A tryptophan, set where a helix gives way to a loop, is the landmark of this site on ribonuclease VapC from Verrucomicrobiota. The binder is a nanobody of 115 residues. All structures and binding effects described here come from computation, not measurement.

Target sequence: MKYLLDVNVLVAWGWADHAEHDRVARWIGGVRRKGGTVLLTSAVPQLGFVRVSVQRTGGQVSPEAAGRVLAGMLRSLAGGHEFLPDDQEASQWPEWCQSAARTTDAHLIALAKAHGAELATLDQGIPGACVIP

Starting nanobody: QVQLQESGGGLVQAGGSLRLSCAVSGITVKSADVYWYRQAPGKQRELVAIINGFDVIIYADSAKGRFTISRDNTKNTVYLQMDNLKPEDTAVYYCNAAGRKSKYWGQGTQVTVSS

Predicted structure:
Amino acid sequence: MKYLLDVNVLVAWGWADHAEHDRVARWIGGVRRKGGTVLLTSAVPQLGFVRVSVQRTGGQVSPEAAGRVLAGMLRSLAGGHEFLPDDQEASQWPEWCQSAARTTDAHLIALAKAHGAELATLDQGIPGACVIP
Amino acid sequence: QVQLQESGGGLVQAGGSLRLSCAVSGITVKSADVYWYRQAPGKQRELVAIINGFDVIIYADSAKGRFTISRDNTKNTVYLQMDNLKPEDTAVYYCNAAGRKSKYWGQGTQVTVSS
Repeated sequence: MKYLLDVNVLVAWGWADHAEHDRVARWIGGVRRKGGTVLLTSAVPQLGFVRVSVQRTGGQVSPEAAGRVLAGMLRSLAGGHEFLPDDQEASQWPEWCQSAARTTDAHLIALAKAHGAELATLDQGIPGACVIP
Repeated sequence: QVQLQESGGGLVQAGGSLRLSCAVSGITVKSADVYWYRQAPGKQRELVAIINGFDVIIYADSAKGRFTISRDNTKNTVYLQMDNLKPEDTAVYYCNAAGRKSKYWGQGTQVTVSS
């Protein structure tokens, strides 16, 4: 099973003071114990992690520091992580994508599906996504 | 039951050093994020340093080059080494440990830097 990790999953996982941290950390631990599971990241979720980490701390965490946290997160997955280069063009959009706020979600769903993966997310409003329980 | 105890504060002259300790019981510090904050009289609590569960260390600008955070997993303790102290470092220093299930605070330790 392959899961592309959404921005909100990365942010909740990377910061222990996030309200959803325990939920995401538990899910990550659970899927890592299963054989044959691969956790994917891609450029857009990684960049989103850095941006949100800077924003949520009012700049007290720099982009460089957030990048180091991200690197540590990915190293902790050892061989259970793969970086998925983003090969999806932004020329077509599903009918449910009607606002600027949904464009990243729609893009990541398409990227995940094109590579036989599910988008793992905390957002219940994304059609076809795997909402972490 | 999780408990945190800060210690190592006190009165020191400018240019001096102190080492603060955050002794933790009830959870392991190895996988926790541990934060040092400080609060000066009449000011908001501000971040000083983080050591997170992925072993990444982050300092606020006011602490860079002078303070060092570290973790001793055998003593289940996190330290804040503060060197070249200045009067503006005078504050109550707090540790906060965030594990997978909860956030925990210590009682604070007073640091006073005289000129």

Numbering runs sequentially along each chain, not by an antibody scheme. The target's landmark, Trp15, begins a loop running to Ala19, and the site also includes a helical face from Ala65 to Ser76. Of the nanobody's three binding loops, CDR1 and CDR3 start out against the target loop, and CDR2 against the helical face. Each variant edits the current lead, the best nanobody so far.

## Positions 52 and 56

Asn52Leu + Val56Ser edits CDR2, where Asn52 grazes target Gly14 and Val69, and Val56 rests on target Arg68 and Val69. Does predicted binding go up, go down or stay flat?

Down. The variant cannot be placed reliably on the target. Serine may give up useful nonpolar contact, but the leucine could also be responsible.

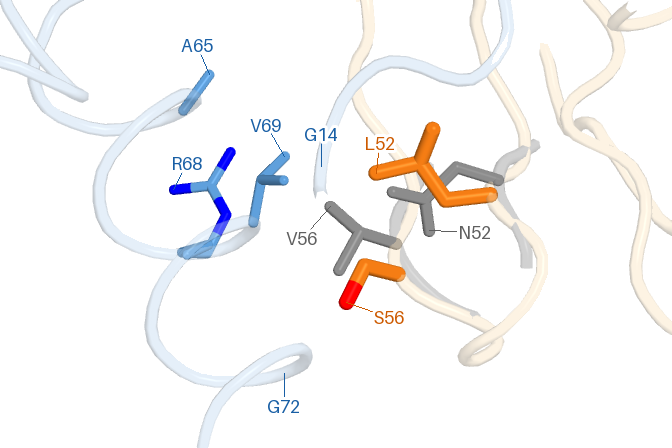
Val56Ser + Asn52Leu near target Gly14, Arg68 and Val69, with old side chains gray, new ones orange and target residues blue. Throughout, dashed lines are the polar contacts of just the one model drawn; only those that persist from model to model count as bonds in the text.

## Positions 33 and 35

Asp33Ile + Tyr35His edits CDR1. Asp33 lies against target Ala16 and hydrogen-bonds to its backbone, while Tyr35 brushes target Trp15 and Asp17. Would this variant be expected to bind less well than the current lead?

Yes, its predicted binding is weaker. No dependable pose emerges, but isoleucine's side chain cannot hydrogen-bond, which may contribute.

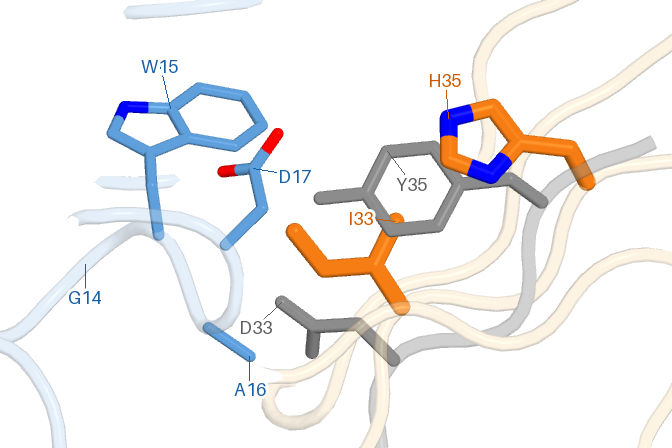
Asp33Ile + Tyr35His beside target Trp15, Ala16 and Asp17.

## Positions 33, 54, 57 and 102

Asp33Tyr + Phe54Met + Ile57Tyr + Ser102Thr spans all three loops. Asp33 bonds to target Ala16, and Phe54 nestles against target Trp13, Gly14, Gly72, Met73 and Ser76. Ile57's backbone bonds to target Arg68, while Ser102 has no steady partner. Is predicted affinity enhanced?

No, diminished. With the binding geometry uncertain, no single edit can be blamed.

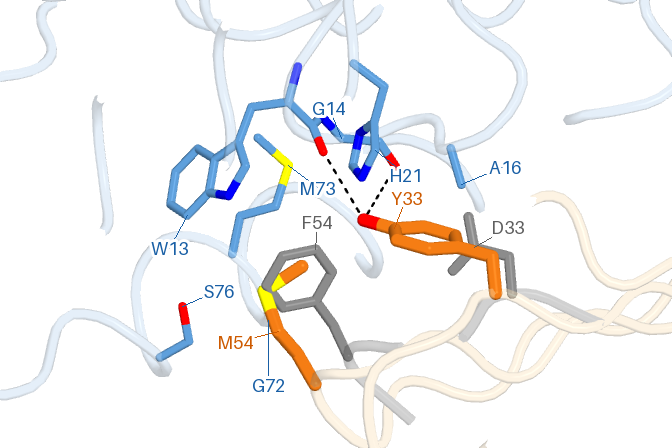
Phe54Met + Asp33Tyr with target Trp13, Ala16 and Met73.

## Positions 52 and 103

Asn52Val + Lys103Asn replaces the asparagine skimming target Gly14 and Val69, and a CDR3 lysine lying against target Asp17. Is modelled binding up, down or flat?

Down, so the starting design remains the current lead. The new contacts are unclear, though removing a positive charge beside an aspartate is a plausible cost.

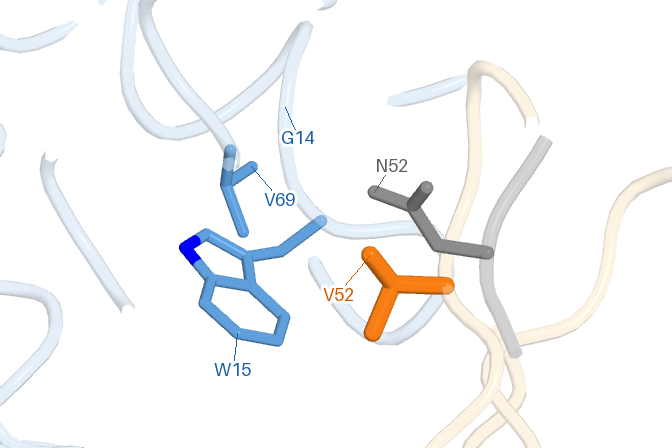
Asn52Val near target Gly14, Trp15 and Val69.

## Positions 100 and 101

Arg100Ser + Lys101Gly removes two long, positive side chains from CDR3. Arg100 only grazes target Asp22, and Lys101 has no lasting contact. Should this variant be expected to bind less well?

No, far better binding is expected, and it becomes the current lead. Ser100 hydrogen-bonds to target Asp22, and Gly101 makes a backbone-to-backbone hydrogen bond with target Ala16. Smaller residues probably let CDR3 approach closely enough to form these bonds, though the two edits cannot be separated.

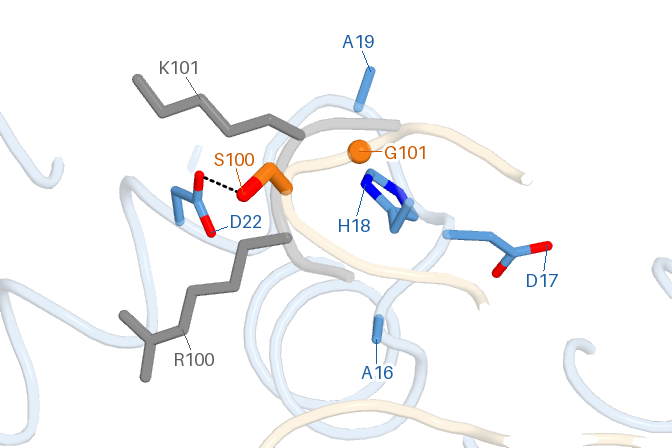
Arg100Ser + Lys101Gly near target Ala16 and Asp22, with the old binder laid onto the new pose.

## Positions 35 and 58

Tyr35Phe + Ile58Thr alters a tyrosine lightly touching target Trp15 and a CDR2 isoleucine seated on target Ala65. Does the variant show enhanced computed affinity?

No, it is greatly diminished. Phe35 brushes target Trp15 and Val61, Thr58 meets target Ala65 and Arg68, and binder Asn52 settles on target Val69. These contacts do not explain the drop, which might reflect losing the tyrosine hydroxyl or isoleucine's nonpolar bulk.

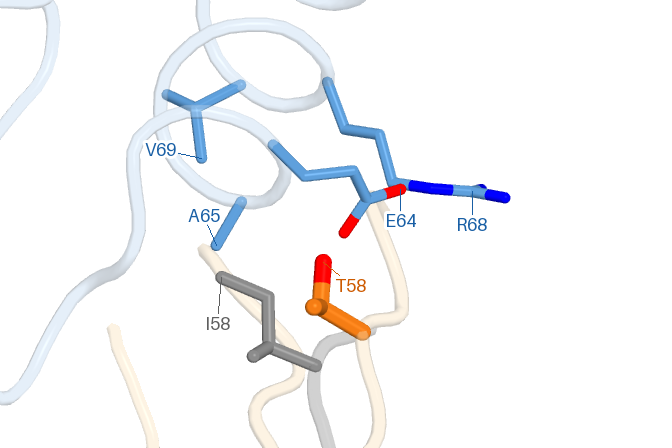
Ile58Thr beside target Ala65 and Arg68.

## Positions 98 and 102

Ala98Gly + Ser102Asn edits CDR3, where Ala98 presses on target Ala16 and Asp17, and Ser102 just reaches both. Does predicted binding move up, move down or stay flat?

Up, and both edits are kept. The new residues touch the target only lightly, but binder Asn52 gains a hydrogen bond to the backbone of target Gly14. Binder Asp33 now meets target Trp15, although it also nears the like charge of target Asp17. The benefit may come from neighbors settling differently.

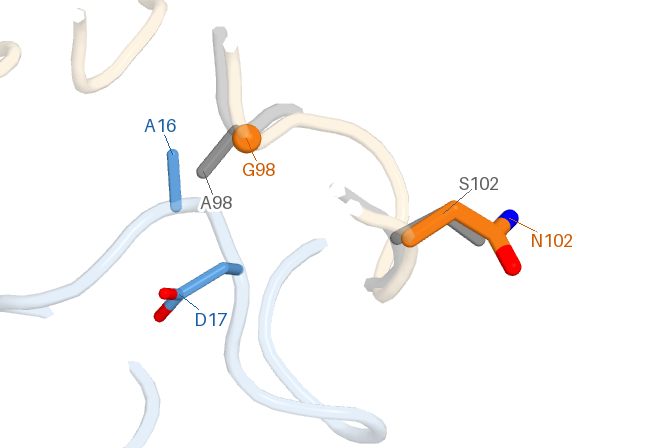
Ala98Gly + Ser102Asn beside target Ala16 and Asp17.

## Positions 54 and 58

Phe54Asn + Ile58Trp replaces the ring lying by target Trp13 and Met73, and the isoleucine now resting on target Val61 and Ala65. Would one anticipate a loss of modelled binding?

Yes, a large loss is predicted, and no trustworthy pose is found. Polar asparagine is probably a poor substitute for the ring, and tryptophan may crowd its surroundings.

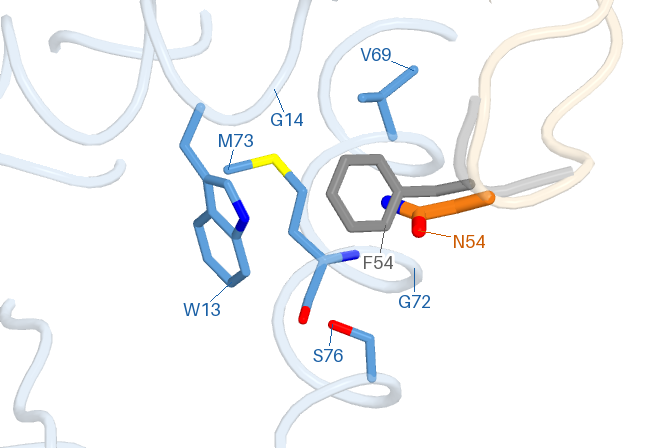
Phe54Asn among target Trp13, Gly72 and Met73, with the variant laid onto the earlier design's pose.

## Position 57

Ile57Glu changes a CDR2 residue whose backbone hydrogen-bonds to target Arg68. Is predicted affinity enhanced over the current lead?

Yes, enhanced, and Glu57 is carried forward. The backbone bond persists, and binder Asn52 gains contact with target Trp15. Glutamate may suit an exposed position or the arginine's positive charge, but no salt bridge appears.

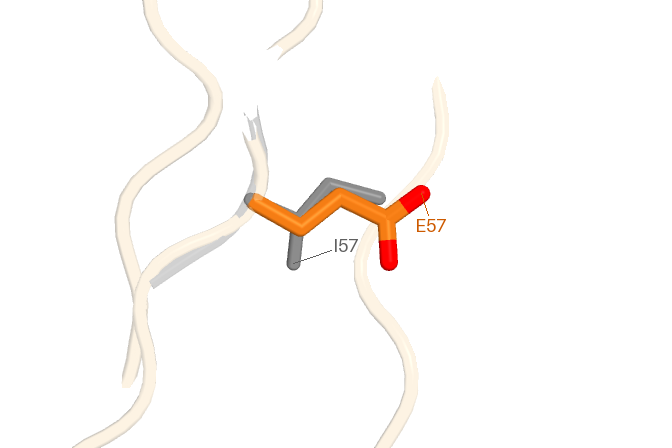
Ile57Glu, with no target residue close enough to be drawn.

## Positions 28, 52, 53 and 99

In Thr28Ser + Asn52Thr + Gly53Ile + Gly99Ala, the best-connected old residue is Asn52, which bonds to target Gly14 and lies against Trp15 and Val69. Binder Thr28 and Gly53 lack steady contacts, and Gly99 skims target Ala16 and Asp17. Is computed binding up, down or flat?

Up, and all four edits stay. Ile53 rests on target Ala16, Thr52 keeps only light contacts, and Ser28 and Ala99 behave like their predecessors. Binder Gly101 switches its backbone bond from target His18 back to Ala16. Binder Asp33 leaves target Trp15, and Tyr35 loses a hydrogen bond to target Asp17. The new nonpolar contact may outweigh these losses, but it is not tested alone.

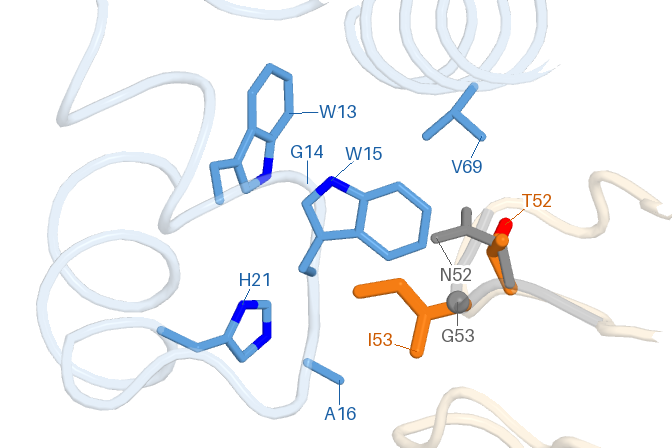
Asn52Thr + Gly53Ile near target Gly14, Trp15, Ala16 and Val69.

## Position 54

Phe54Leu puts a smaller nonpolar side chain where the ring meets target Trp13, Gly14, Gly72, Met73 and Ser76. Is this variant expected to bind less well than the current lead?

Yes, its predicted binding is much weaker. Leucine reaches only target Gly72 and Met73, and binder Ile53 comes off target Ala16. This lone edit suggests that being hydrophobic is not enough: the broad, flat ring seems necessary to span both helices, where glycines leave room for it.

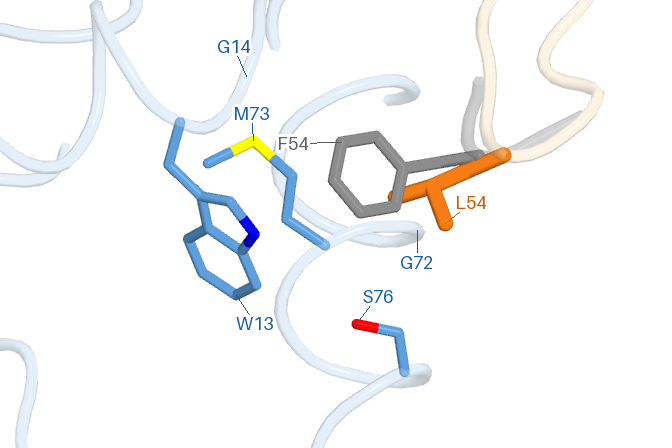
Phe54Leu among target Trp13, Gly14, Gly72, Met73 and Ser76.

## Positions 33, 50, 54 and 103

Asp33Arg + Ile50Tyr + Phe54Thr + Lys103Arg changes that same ring and the aspartate bonded to target Ala16. Ile50 grazes target Val61, and Lys103 now forms a salt bridge with target Asp17. Does modelled affinity improve?

No, it falls sharply, and the complex has no clear arrangement. Losing Phe54 is a likely cause, given the leucine result, but the other edits may contribute.

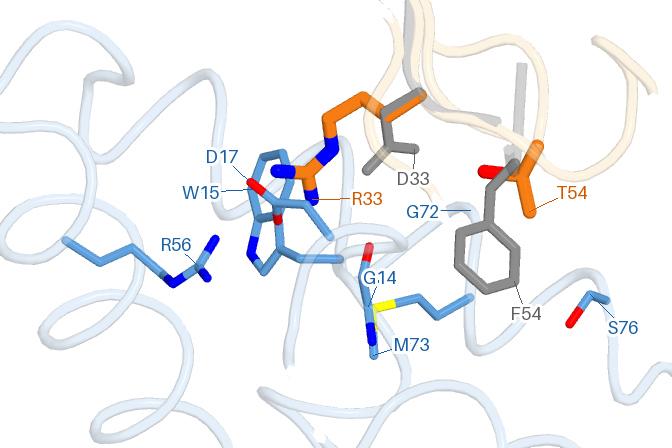
Phe54Thr + Asp33Arg near target Trp15, Asp17 and Met73, with the variant laid onto the earlier design's pose.

## Positions 58 and 103

Ile58Phe + Lys103Val replaces the isoleucine on target Ala65 and the lysine paired with target Asp17. Up, down or flat: where does predicted binding go?

Down. Phe58 covers target Val61 and Ala65, and Val103 still touches target Asp17 but cannot form the salt bridge. The missing charge is a reasonable suspect, as with Lys103Asn, although neither edit is made alone.

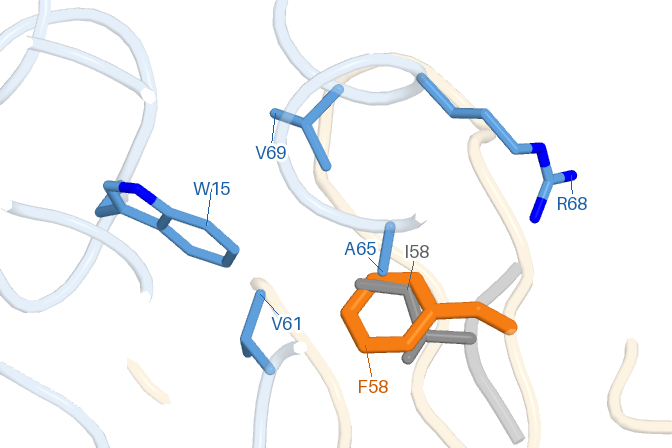
Ile58Phe beside target Val61 and Ala65.

## Positions 35 and 54

Tyr35Gln + Phe54Leu removes two rings, one brushing target Trp15 and Asp17, the other bridging the target's helices. Would one anticipate poorer computed binding than the current lead's?

Yes, far poorer binding is predicted. Leu54 again holds only target Gly72 and Met73, and Gln35 grazes target Asp17. Binder Gly101 trades its backbone bond with target Ala16 for bonds with Asp17 and His18, which apparently cannot make up for the lost packing.

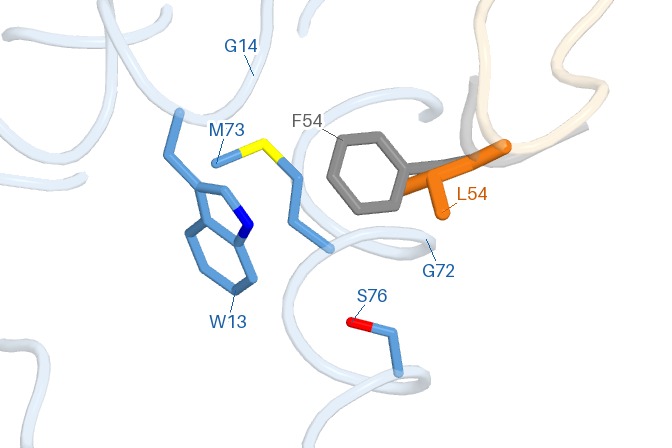
Phe54Leu with target Trp13, Gly72 and Met73.

## Positions 99 and 103

Ala99Trp + Lys103Arg enlarges two CDR3 residues. Ala99 skims target Ala16 and Asp17, and Lys103 lies against that aspartate in a salt bridge. Is computed affinity enhanced?

Yes, and this variant becomes the current lead. Arg103 keeps the packing and salt bridge, Trp99 touches as lightly as alanine, and binder Ile53 loses its contact with target Ala16. Arginine's broad charged group may pair better with aspartate, but the contacts leave the gain unexplained.

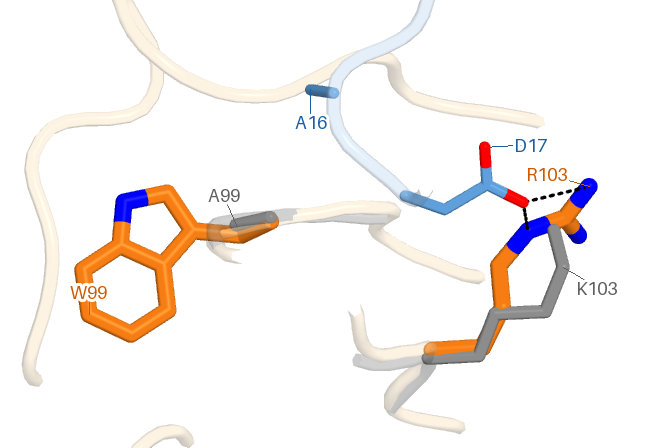
Lys103Arg + Ala99Trp beside target Ala16 and Asp17.

## Position 33

Asp33Ile removes a side chain that bonds to the backbone of target Ala16 but sits near the like charge of target Asp17. Is predicted binding up, down or flat?

Down. Ile33 lies along target Trp15, Ala16 and Asp17, and binder Tyr35 gains a hydrogen bond to that aspartate. However, binder positions 33 and 101 both lose their bonds to target Ala16, and Arg103 loses its packing against target Asp17. Those interactions seem worth more than relief from charge repulsion.

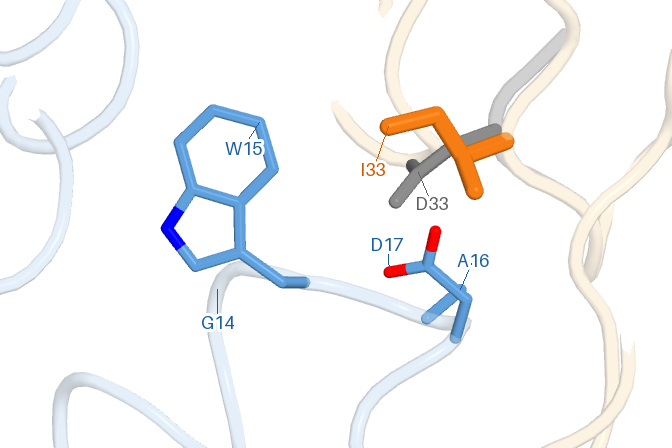
Asp33Ile against target Trp15, Ala16 and Asp17.

## Positions 57, 98, 99 and 102

Glu57Ile + Gly98Ala + Trp99Gly + Asn102Ser restores four starting residues. Glu57's backbone bonds to target Arg68, while the other three lightly touch the target loop around Asp17. Should this variant be expected to bind less well?

Yes, its modelled binding is weaker. Ile57 keeps the backbone bond. Ala98 presses on target Asp17, while binder Arg103 stops packing there and Asp33 no longer sits close to it. The result fits the earlier gains without showing which reversal matters.

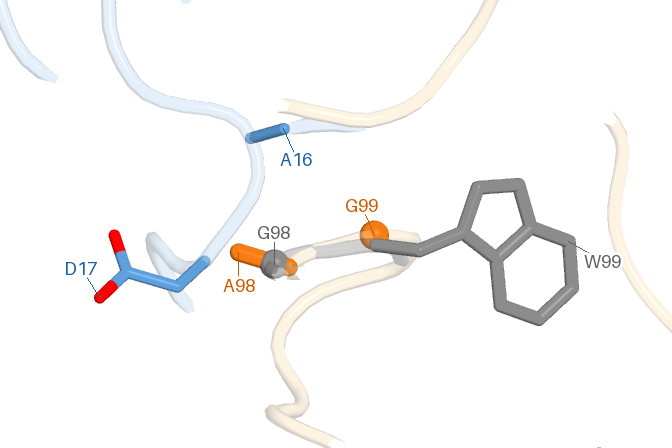
Gly98Ala + Trp99Gly near target Ala16 and Asp17.

## Positions 35 and 54 again

Tyr35Phe + Phe54Val edits the tyrosine skimming target Trp15 and Asp17, and the ring reaching from target Trp13 to Ser76. Does predicted affinity rise above the current lead's?

No, it is diminished. Phe35 has no stable contact, and Val54 meets target Val69, Gly72 and Met73. Like leucine, valine engages just one helix, which probably contributes to the loss.

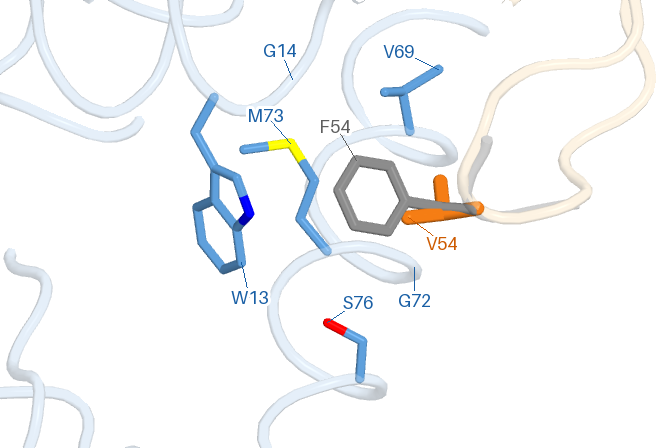
Phe54Val among target Trp13, Val69, Gly72 and Met73.

## What this target wants

The best design overall is the lead produced by Ala99Trp + Lys103Arg. It has a confidently modelled interface and is predicted to bind far better than the start. In full, it carries Thr28Ser + Asn52Thr + Gly53Ile + Ile57Glu + Ala98Gly + Gly99Trp + Arg100Ser + Lys101Gly + Ser102Asn + Lys103Arg.

Final nanobody: QVQLQESGGGLVQAGGSLRLSCAVSGISVKSADVYWYRQAPGKQRELVAIITIFDVEIYADSAKGRFTISRDNTKNTVYLQMDNLKPEDTAVYYCNAGWSGNRYWGQGTQVTVSS

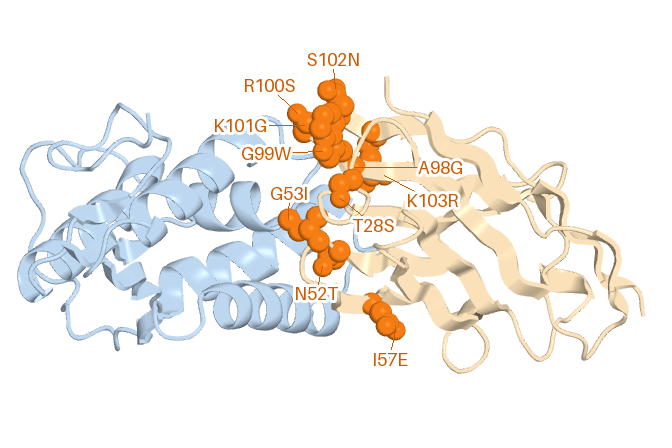
The final complex, with the target pale blue, the binder pale orange and side chains that differ from the start as orange spheres.

Against the target's helices, the predictions favor phenylalanine at binder position 54, spanning from target Trp13 and Gly14 to Gly72, Met73 and Ser76. Medium-sized nonpolar residues complete this surface: Val56 on target Arg68 and Val69, Ile58 on target Val61 and Ala65, and framework Leu47 on target Gln60. Position 57 holds target Arg68 through its backbone, with glutamate preferred to isoleucine.

Along the target's loop, they favor hydrogen bonds and a complementary charge. Binder Asp33 and the backbones of the small Ser100 and Gly101 all bond to the backbone of target Ala16. Ser100 also bonds to target Asp22, and Arg103 forms a salt bridge with target Asp17.

The predictions argue most directly against trading the Phe54 ring for a smaller aliphatic side chain, or Asp33 for a nonpolar one. Combined edits also caution against long, positive residues at 100 and 101, an uncharged residue at 103, and replacing Tyr35, Val56 or Ile58.